# Substitutions in a nanobody directed at a four helix bundle protein

The target is a bacterial four helix bundle protein.

Target sequence: MRDFRKLDIWKNGIELVKQVYQLSDELPSEEKFGLRSQITRAVVSIPSNIAEGCSRNSDIEFKRFLEIAIGSLFEVETQLVIAQELNFITVNKLETIFTLIQKEARMINSLINKIKNS

Starting nanobody (VHH), numbered sequentially along the chain: QVQLVESGGGMVQPGGSLRLSCAASGFTFSSYSMSWVRRAPGKGPEWVSDIYAVKGLTWYADSVKGRFTISRDNAKNTLYLQMNSLKPEDTALYYCARGLLYIFQGADHWGQGTQVTVSS

Co-folded model of the target and the binder:
């Protein structure tokens, strides 16, 4: 089992959760149970799946949870693009979060490739 | 038309240093994330480092952390890679790559590469 608290992918995932929650306050109140709820659920699942993968004894299972985390990362990006296209949030407020998403995906994919090649 | 031209490669001994440059033209350089990607003989591409359009954000592969530093000069439209403490394993063709704005993974333009050879 791995200590997920030592993984940069988990730490960056937590930072992404903080950024998305702060940004979600800018969504219209009508979206509290709509888009806001969907985005916050999706972003929390990123570090959650990384941590769950760390409890597994096999690298194949760990990689599977990393792949699920990537899927949630794309879900968050898509939902933020939706918020931008609906004019709920301006693109300049999303630049940092999109960059954190890019970095998180790079880090997770690098680890997935390392597992595949070991 | 987008152009990326790498330079600064060469032969060095283990422990040596090199600084790679990538001259960019034909696009608004400061608006794009940029990457260094290397291809060692007989191997596929390995992403070495990213520098993002958002100021102050970078990423490094574990194999180069603490030895390589990516930087950019937006006024000169130039991307840099400072490579210190070079190892034979760093021998590769190094490419400058322009990243996609919203989606990580992949690049839409590549340079021709500059060769780095680290040997005794």

All structures and binding effects described here are computed predictions, not experimental measurements.

## 1. Design S35D

Binder Ser35, in CDR1, only grazes target Arg106. Of the starting template and the S35D variant, the template is predicted to be by far the better binder. The variant cannot be placed on the target with confidence. An aspartate near an arginine might seem attractive, but this position usually faces inward in a nanobody, where a charge may be costly to bury.

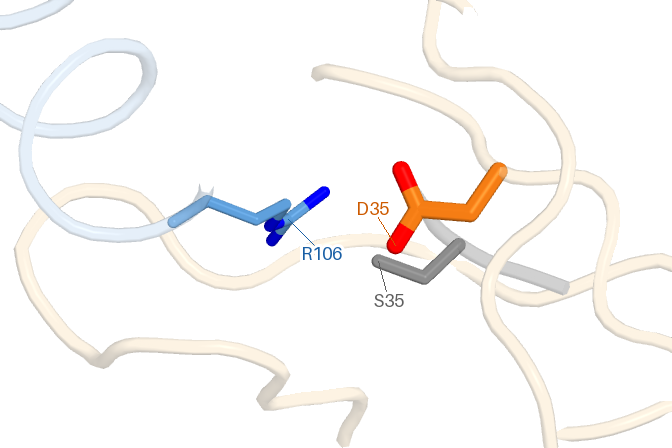
S35D is shown beside target Arg106, with the old side chain gray, the new one orange and the target blue. The close-ups each come from a single predicted structure, whose polar contacts are dashed; some don't hold up in repeat predictions, and the text doesn't count them.

## 2. Design L57T

Binder Leu57, in CDR2, rests against target Thr99. L57T is expected to render the binder far less potent than the template. No reliable binding geometry emerges. Threonine is shorter and more polar than leucine, and probably cannot supply the same nonpolar contact.

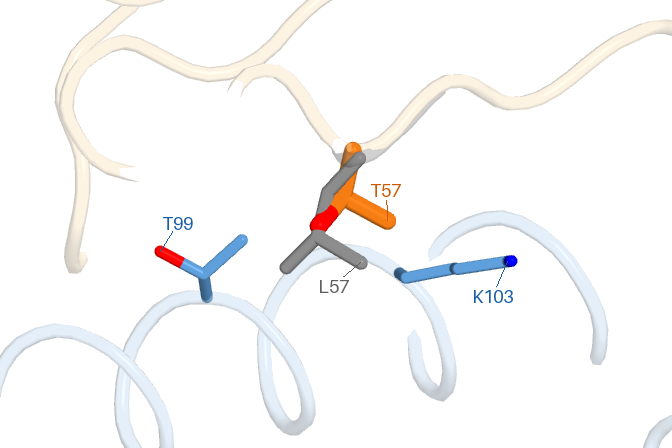
L57T is overlaid on the template's pose, near target Thr99 and Lys103.

## 3. Design Y52Q

The ring of binder Tyr52, in CDR2, lies against target Thr99 and Lys103. The Y52Q variant shows greatly reduced predicted binding, and its position on the target is uncertain. Glutamine can still form hydrogen bonds, but it lacks the flat, rigid surface that seems suited to spanning these neighboring helical turns.

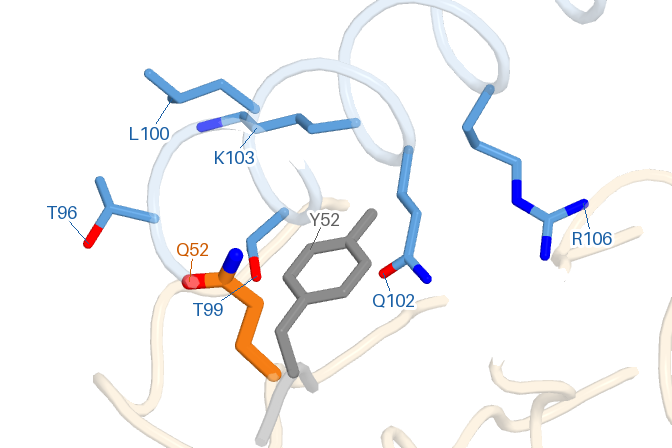
Y52Q is overlaid on the template's pose, among target residues including Thr99, Gln102 and Lys103.

## 4. Design D50G

Binder Asp50, in CDR2, contacts target Arg106 and forms a salt bridge with it. Modelled binding by the D50G variant trails far behind that of the template, and no dependable complex is obtained. Glycine removes the carboxylate, which would presumably leave the arginine against the binder without its countercharge.

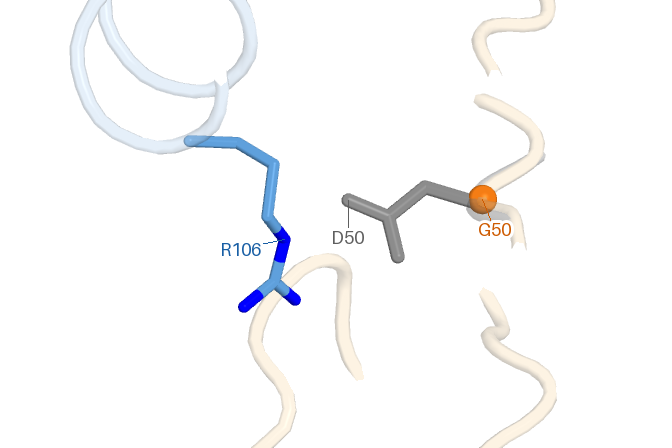
D50G is superimposed on the template's pose, beside target Arg106.

## 5. Design L100G

Binder Leu100, in CDR3, forms a backbone hydrogen bond to target Gln102. The predicted effect of L100G on binding is strongly favorable, and the variant becomes the template. Glycine keeps the hydrogen bond, while binder Tyr102 gains a contact with target Val81. Removing the bulky side chain may give the loop the room or flexibility to settle against the target.

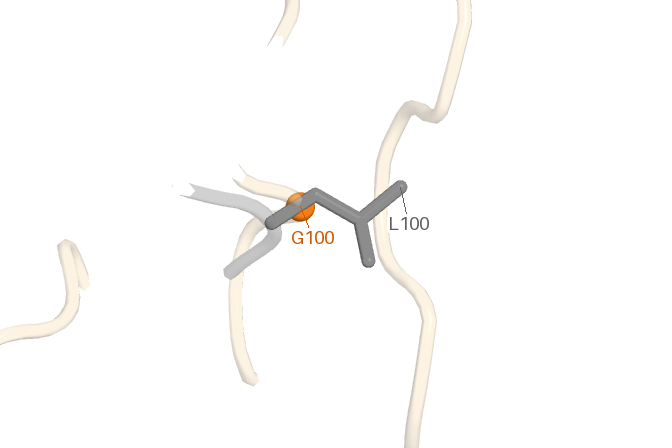
L100G is shown with no target residue near enough to be drawn.

## 6. Design Y52W

In the new template, binder Tyr52 touches target Thr99, Gln102 and Lys103. Where Y52W is made, computed affinity falls steeply, and the binder has no well-defined placement. The indole may be too large for the site. Since glutamine also fares badly, the requirement appears to be the particular shape of tyrosine, perhaps including its hydroxyl.

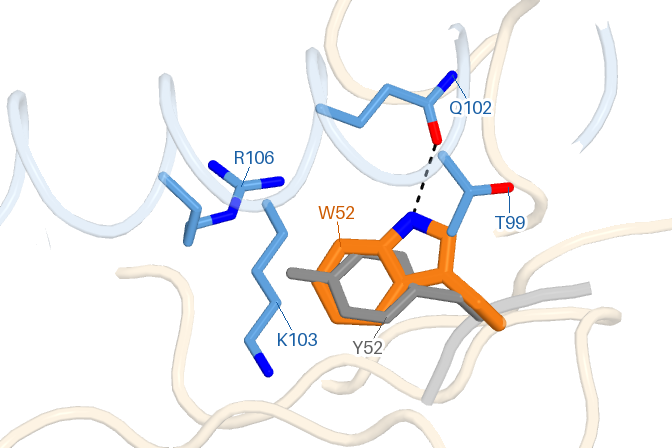
Y52W is shown with target Thr99, Gln102, Lys103 and Arg106.

## 7. Design S33A/L101K

Binder Ser33, in CDR1, hydrogen-bonds to target Gln102, which binder Leu101 in CDR3 only brushes. Of the template and the S33A/L101K variant, the better predicted binder is the variant, and both substitutions are carried forward.

Ala33 loses the hydrogen bond, Lys101 has no persistent partner, and binder Val54 gains a contact with target Glu95. Lysine may suit an exposed loop position better than leucine does, but neither substitution can be credited alone.

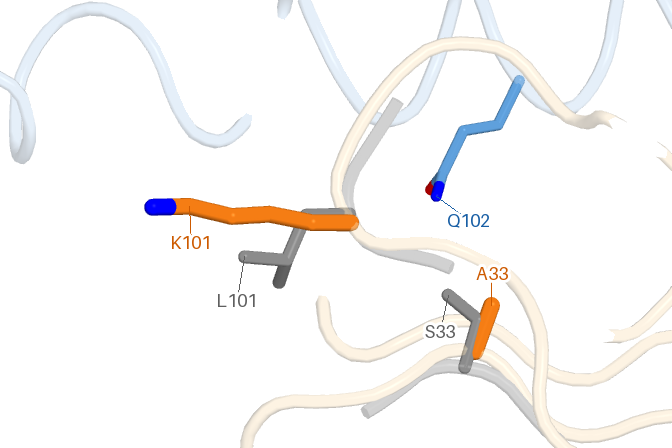
S33A/L101K is shown with target Gln102.

## 8. Design I103L

Binder Ile103, in CDR3, nestles among target Leu73, Phe74, Glu77, Ile101 and Ala105, with a backbone hydrogen bond to Glu77. I103L is predicted to make the binder less potent than the template. Leucine retains these neighbors and adds target Gln102, but the hydrogen bond disappears. Its different branching may displace the backbone in this version of the loop.

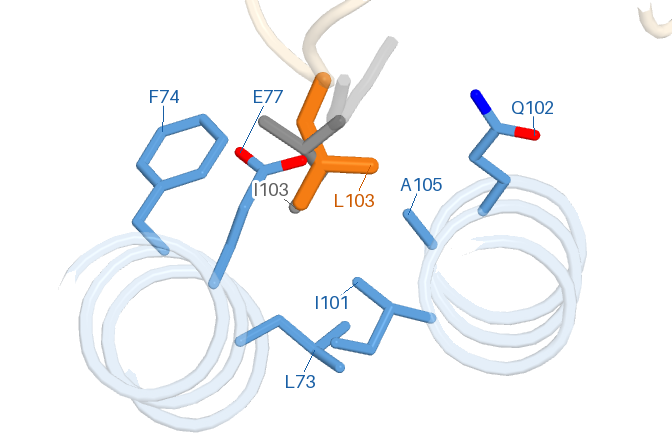
I103L is shown among target Leu73, Phe74, Glu77, Ile101, Gln102 and Ala105.

## 9. Design F104R

Binder Phe104, in CDR3, has no consistent contact with the target in this template. The F104R variant shows reduced binding in the prediction, even though arginine reaches target Phe74. The contacts do not explain the loss; the phenyl ring may help to shape the loop.

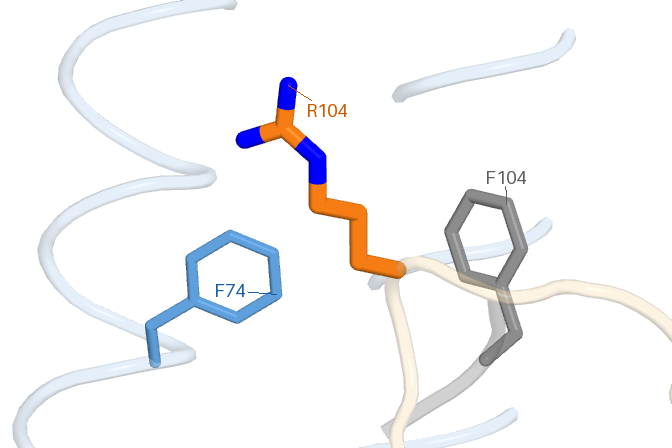
F104R is shown near target Phe74, with the template overlaid on the variant's pose.

## 10. Design G99M

Binder Gly99, at the start of CDR3, makes no lasting target contact. Predicted binding by the G99M variant surpasses that of the template, which it replaces. Methionine lightly touches target Gln102 and Arg106, while binder Val54 loses its contact with target Glu95. These small changes hardly account for the gain, although the flexible side chain may fill space beneath the loop.

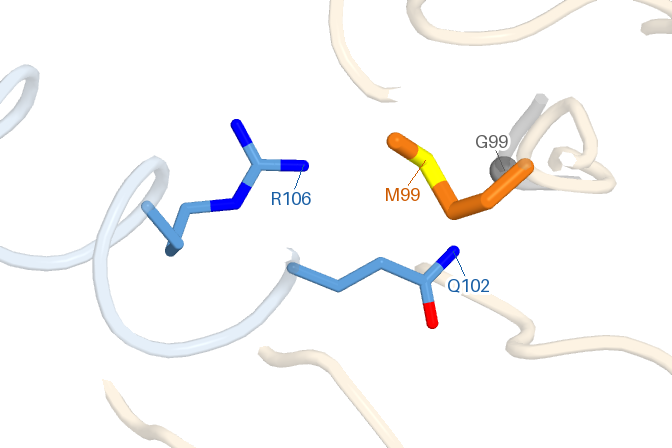
G99M is shown with target Gln102 and Arg106.

## 11. Design W59Q/G100S

Binder Trp59, in CDR2, lies against target Arg106 and Met107, and the backbone of binder Gly100 hydrogen-bonds to target Gln102. The computed effect of W59Q/G100S is strongly unfavorable.

Gln59 still touches the methionine but not the arginine, and binder Thr58 loses its backbone hydrogen bond to target Lys103. Ser100 keeps the bond that glycine made. Loss of the indole beside the arginine is a plausible cause, although the serine may contribute.

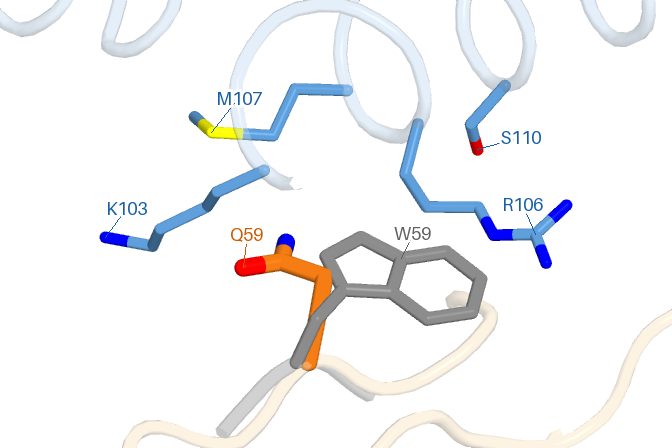
W59Q is shown with target Lys103, Arg106, Met107 and Ser110.

## 12. Design I103W

Binder Ile103 now contacts target Leu73, Phe74, Ile101, Gln102 and Ala105, with its backbone bonded to Glu77. Where I103W is made, predicted affinity drops.

Tryptophan preserves the hydrogen bond but loses target Leu73 and Ile101. Target Glu77 parts from binder Tyr102 and meets binder Phe104, forming a further backbone hydrogen bond. The large ring probably fits the hydrophobic patch poorly and rearranges the loop.

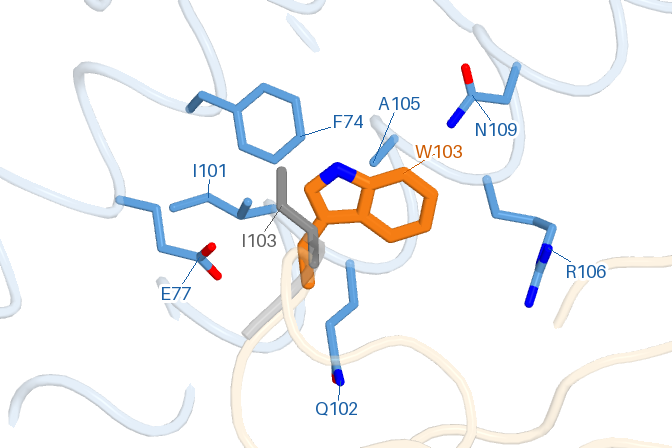
I103W is shown among target residues including Phe74, Glu77, Gln102 and Ala105.

## 13. Design G100V

Binder Gly100 engages target Gln102 through a backbone hydrogen bond. Between the template and the G100V variant, the template is expected to bind better. The bond survives, but binder Ile103 loses contact with target Gln102 and Ala105. As with the original leucine, bulk at this position seems to disturb the seating of residues farther along the loop.

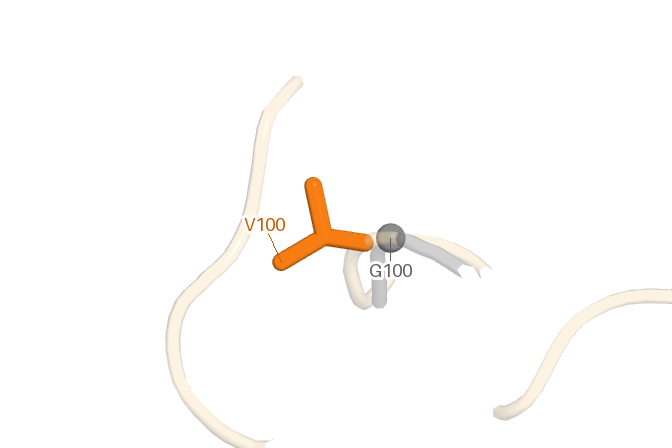
G100V is shown with no target residue within drawing range.

## 14. Design Y102N

Binder Tyr102, in CDR3, leans on target Glu77 and Val81. Y102N is predicted to leave the binder far less potent than the template. Asparagine only skims the glutamate and no longer reaches the valine. A short polar amide apparently cannot cover this stretch of helix as the aromatic ring does.

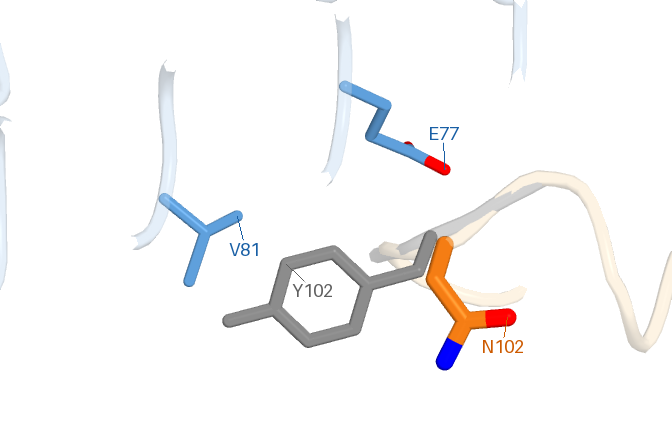
Y102N is shown with target Glu77 and Val81.

## 15. Design I103L with Met99

In the template carrying Met99, binder Ile103 touches target Leu73, Phe74, Ile101, Gln102 and Ala105 and hydrogen-bonds through its backbone to Glu77. Here the I103L variant shows essentially unchanged predicted binding, and the template keeps isoleucine.

Leucine retains these contacts, also presses against target Glu77 and, unlike in design 8, preserves the hydrogen bond. The comparison suggests that either isomer can serve if the surrounding loop keeps the backbone in place.

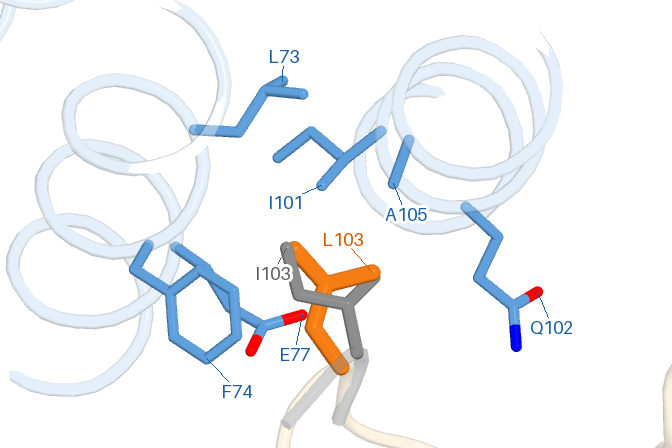
I103L is shown with target Leu73, Phe74, Glu77, Ile101, Gln102 and Ala105.

## 16. Design A53K/F104R

Binder Ala53, in CDR2, has no regular target partner, while binder Phe104 now rests on target Phe74. Modelled binding by the A53K/F104R variant trails that of the template.

Lys53 forms a salt bridge with target Glu95, Arg104 maintains the contact with Phe74, and binder Leu57 reaches target Lys103. The contacts thus give no reason for the decline. F104R is a suspect because it is unfavorable alone in design 9, but the separate effect of A53K is unknown.

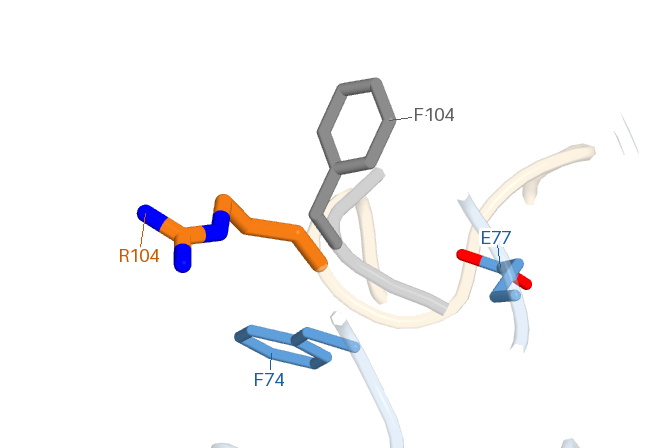
F104R is shown with target Phe74 and Glu77.

## 17. Design Y102N/I103F

Binder Tyr102 covers target Glu77 and Val81, and binder Ile103 occupies the patch around target Leu73, Phe74 and Ile101. For Y102N/I103F, the predicted effect on binding is strongly unfavorable.

Asn102 makes only glancing contact with the glutamate. Phe103 keeps the isoleucine's partners and backbone hydrogen bond, and binder Phe104 gains target Ala105. Design 14 suggests that losing the tyrosine is enough to explain the result; I103F does not rescue it.

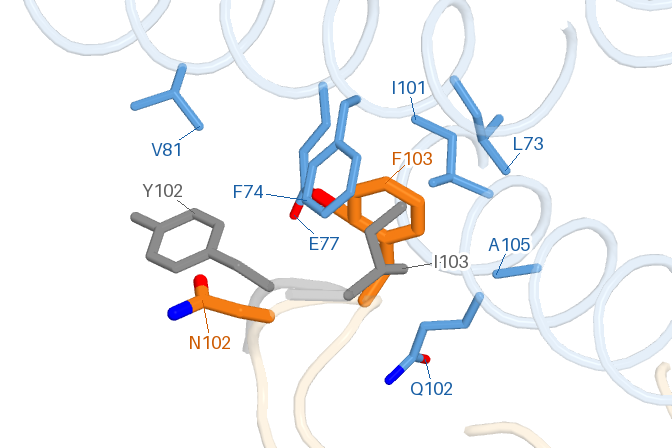
Y102N/I103F is shown among target residues including Leu73, Phe74, Glu77, Val81 and Ile101.

## 18. Design M99W

Binder Met99 is in light contact with target Gln102 and Arg106. Where M99W is made, computed affinity declines. Tryptophan sits more firmly against the arginine, but binder Gly100 loses its backbone hydrogen bond to target Gln102. With methionine ahead of both glycine and tryptophan, the site seems to favor moderate, pliable bulk that leaves the adjacent backbone undisturbed.

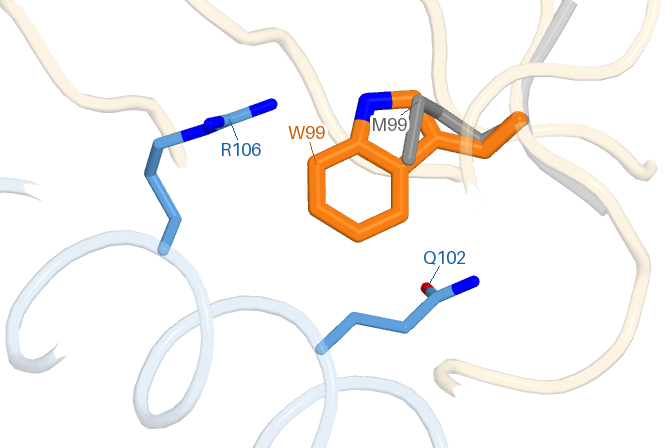
M99W is shown with target Gln102 and Arg106.

## 19. Design A33S/K101R

Binder Ala33 grazes target Gln102, and binder Lys101 just reaches target Glu77. Of the template and the A33S/K101R variant, neither is predicted to be clearly the better binder, so the template stands.

Ser33 restores the hydrogen bond to target Gln102, which Arg101 also brushes. The bond may add little and the two basic residues may be interchangeable, although opposing effects could also cancel.

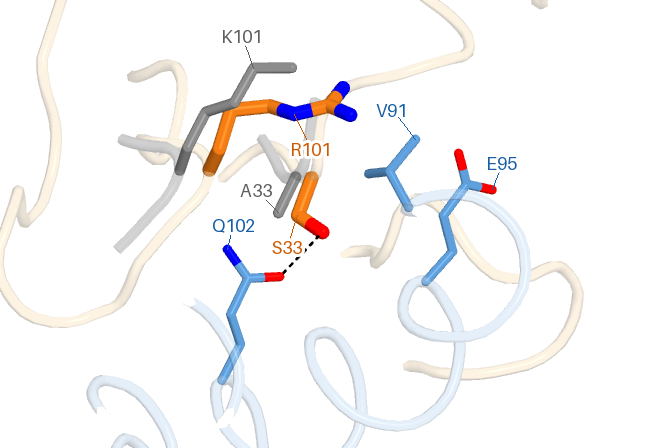
A33S/K101R is shown with target Val91, Glu95 and Gln102.

## The best design and what the target favors

The best design overall is design 10, which carries S33A/G99M/L100G/L101K and is predicted to bind far better than the starting nanobody, with a confidently modelled interface.

Final sequence: QVQLVESGGGMVQPGGSLRLSCAASGFTFSSYAMSWVRRAPGKGPEWVSDIYAVKGLTWYADSVKGRFTISRDNAKNTLYLQMNSLKPEDTALYYCARMGKYIFQGADHWGQGTQVTVSS

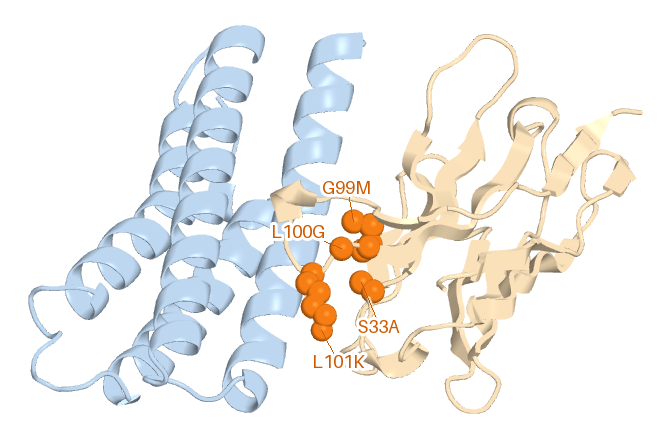
The final complex is shown with the target pale blue, the binder pale orange and the side chains that differ from the start as orange spheres.

The predictions favor a binder that holds the target's helices with both CDR2 and CDR3. In CDR2, they favor acidic Asp50 opposite target Arg106, Tyr52 across target Thr99, Gln102 and Lys103, and nonpolar Leu57 on target Thr99. Binder Trp47 and Trp59 also flank the arginine, and binder Asp62 pairs with target Lys114, although none of these three is tested alone.

In CDR3, they favor flexible Met99, glycine at position 100, and aromatic Tyr102 over target Glu77 and Val81. Binder position 103 suits a medium-sized aliphatic residue, most reliably isoleucine, that reaches target Leu73 and Ile101 while its backbone bonds to target Glu77. Phenylalanine is preferred to arginine at binder position 104. Positions 33 and 101 accept a small and a basic residue, respectively, in both pairings tried.

The changes to avoid in the binder are aspartate at position 35, loss of the carboxylate at 50, smaller polar residues at 52, 57 or 102, branched side chains at 100, and tryptophan at 52, 99 or 103. An added contact does not ensure better predicted binding, and residues with little contact of their own can matter greatly, probably by determining how their neighbors sit.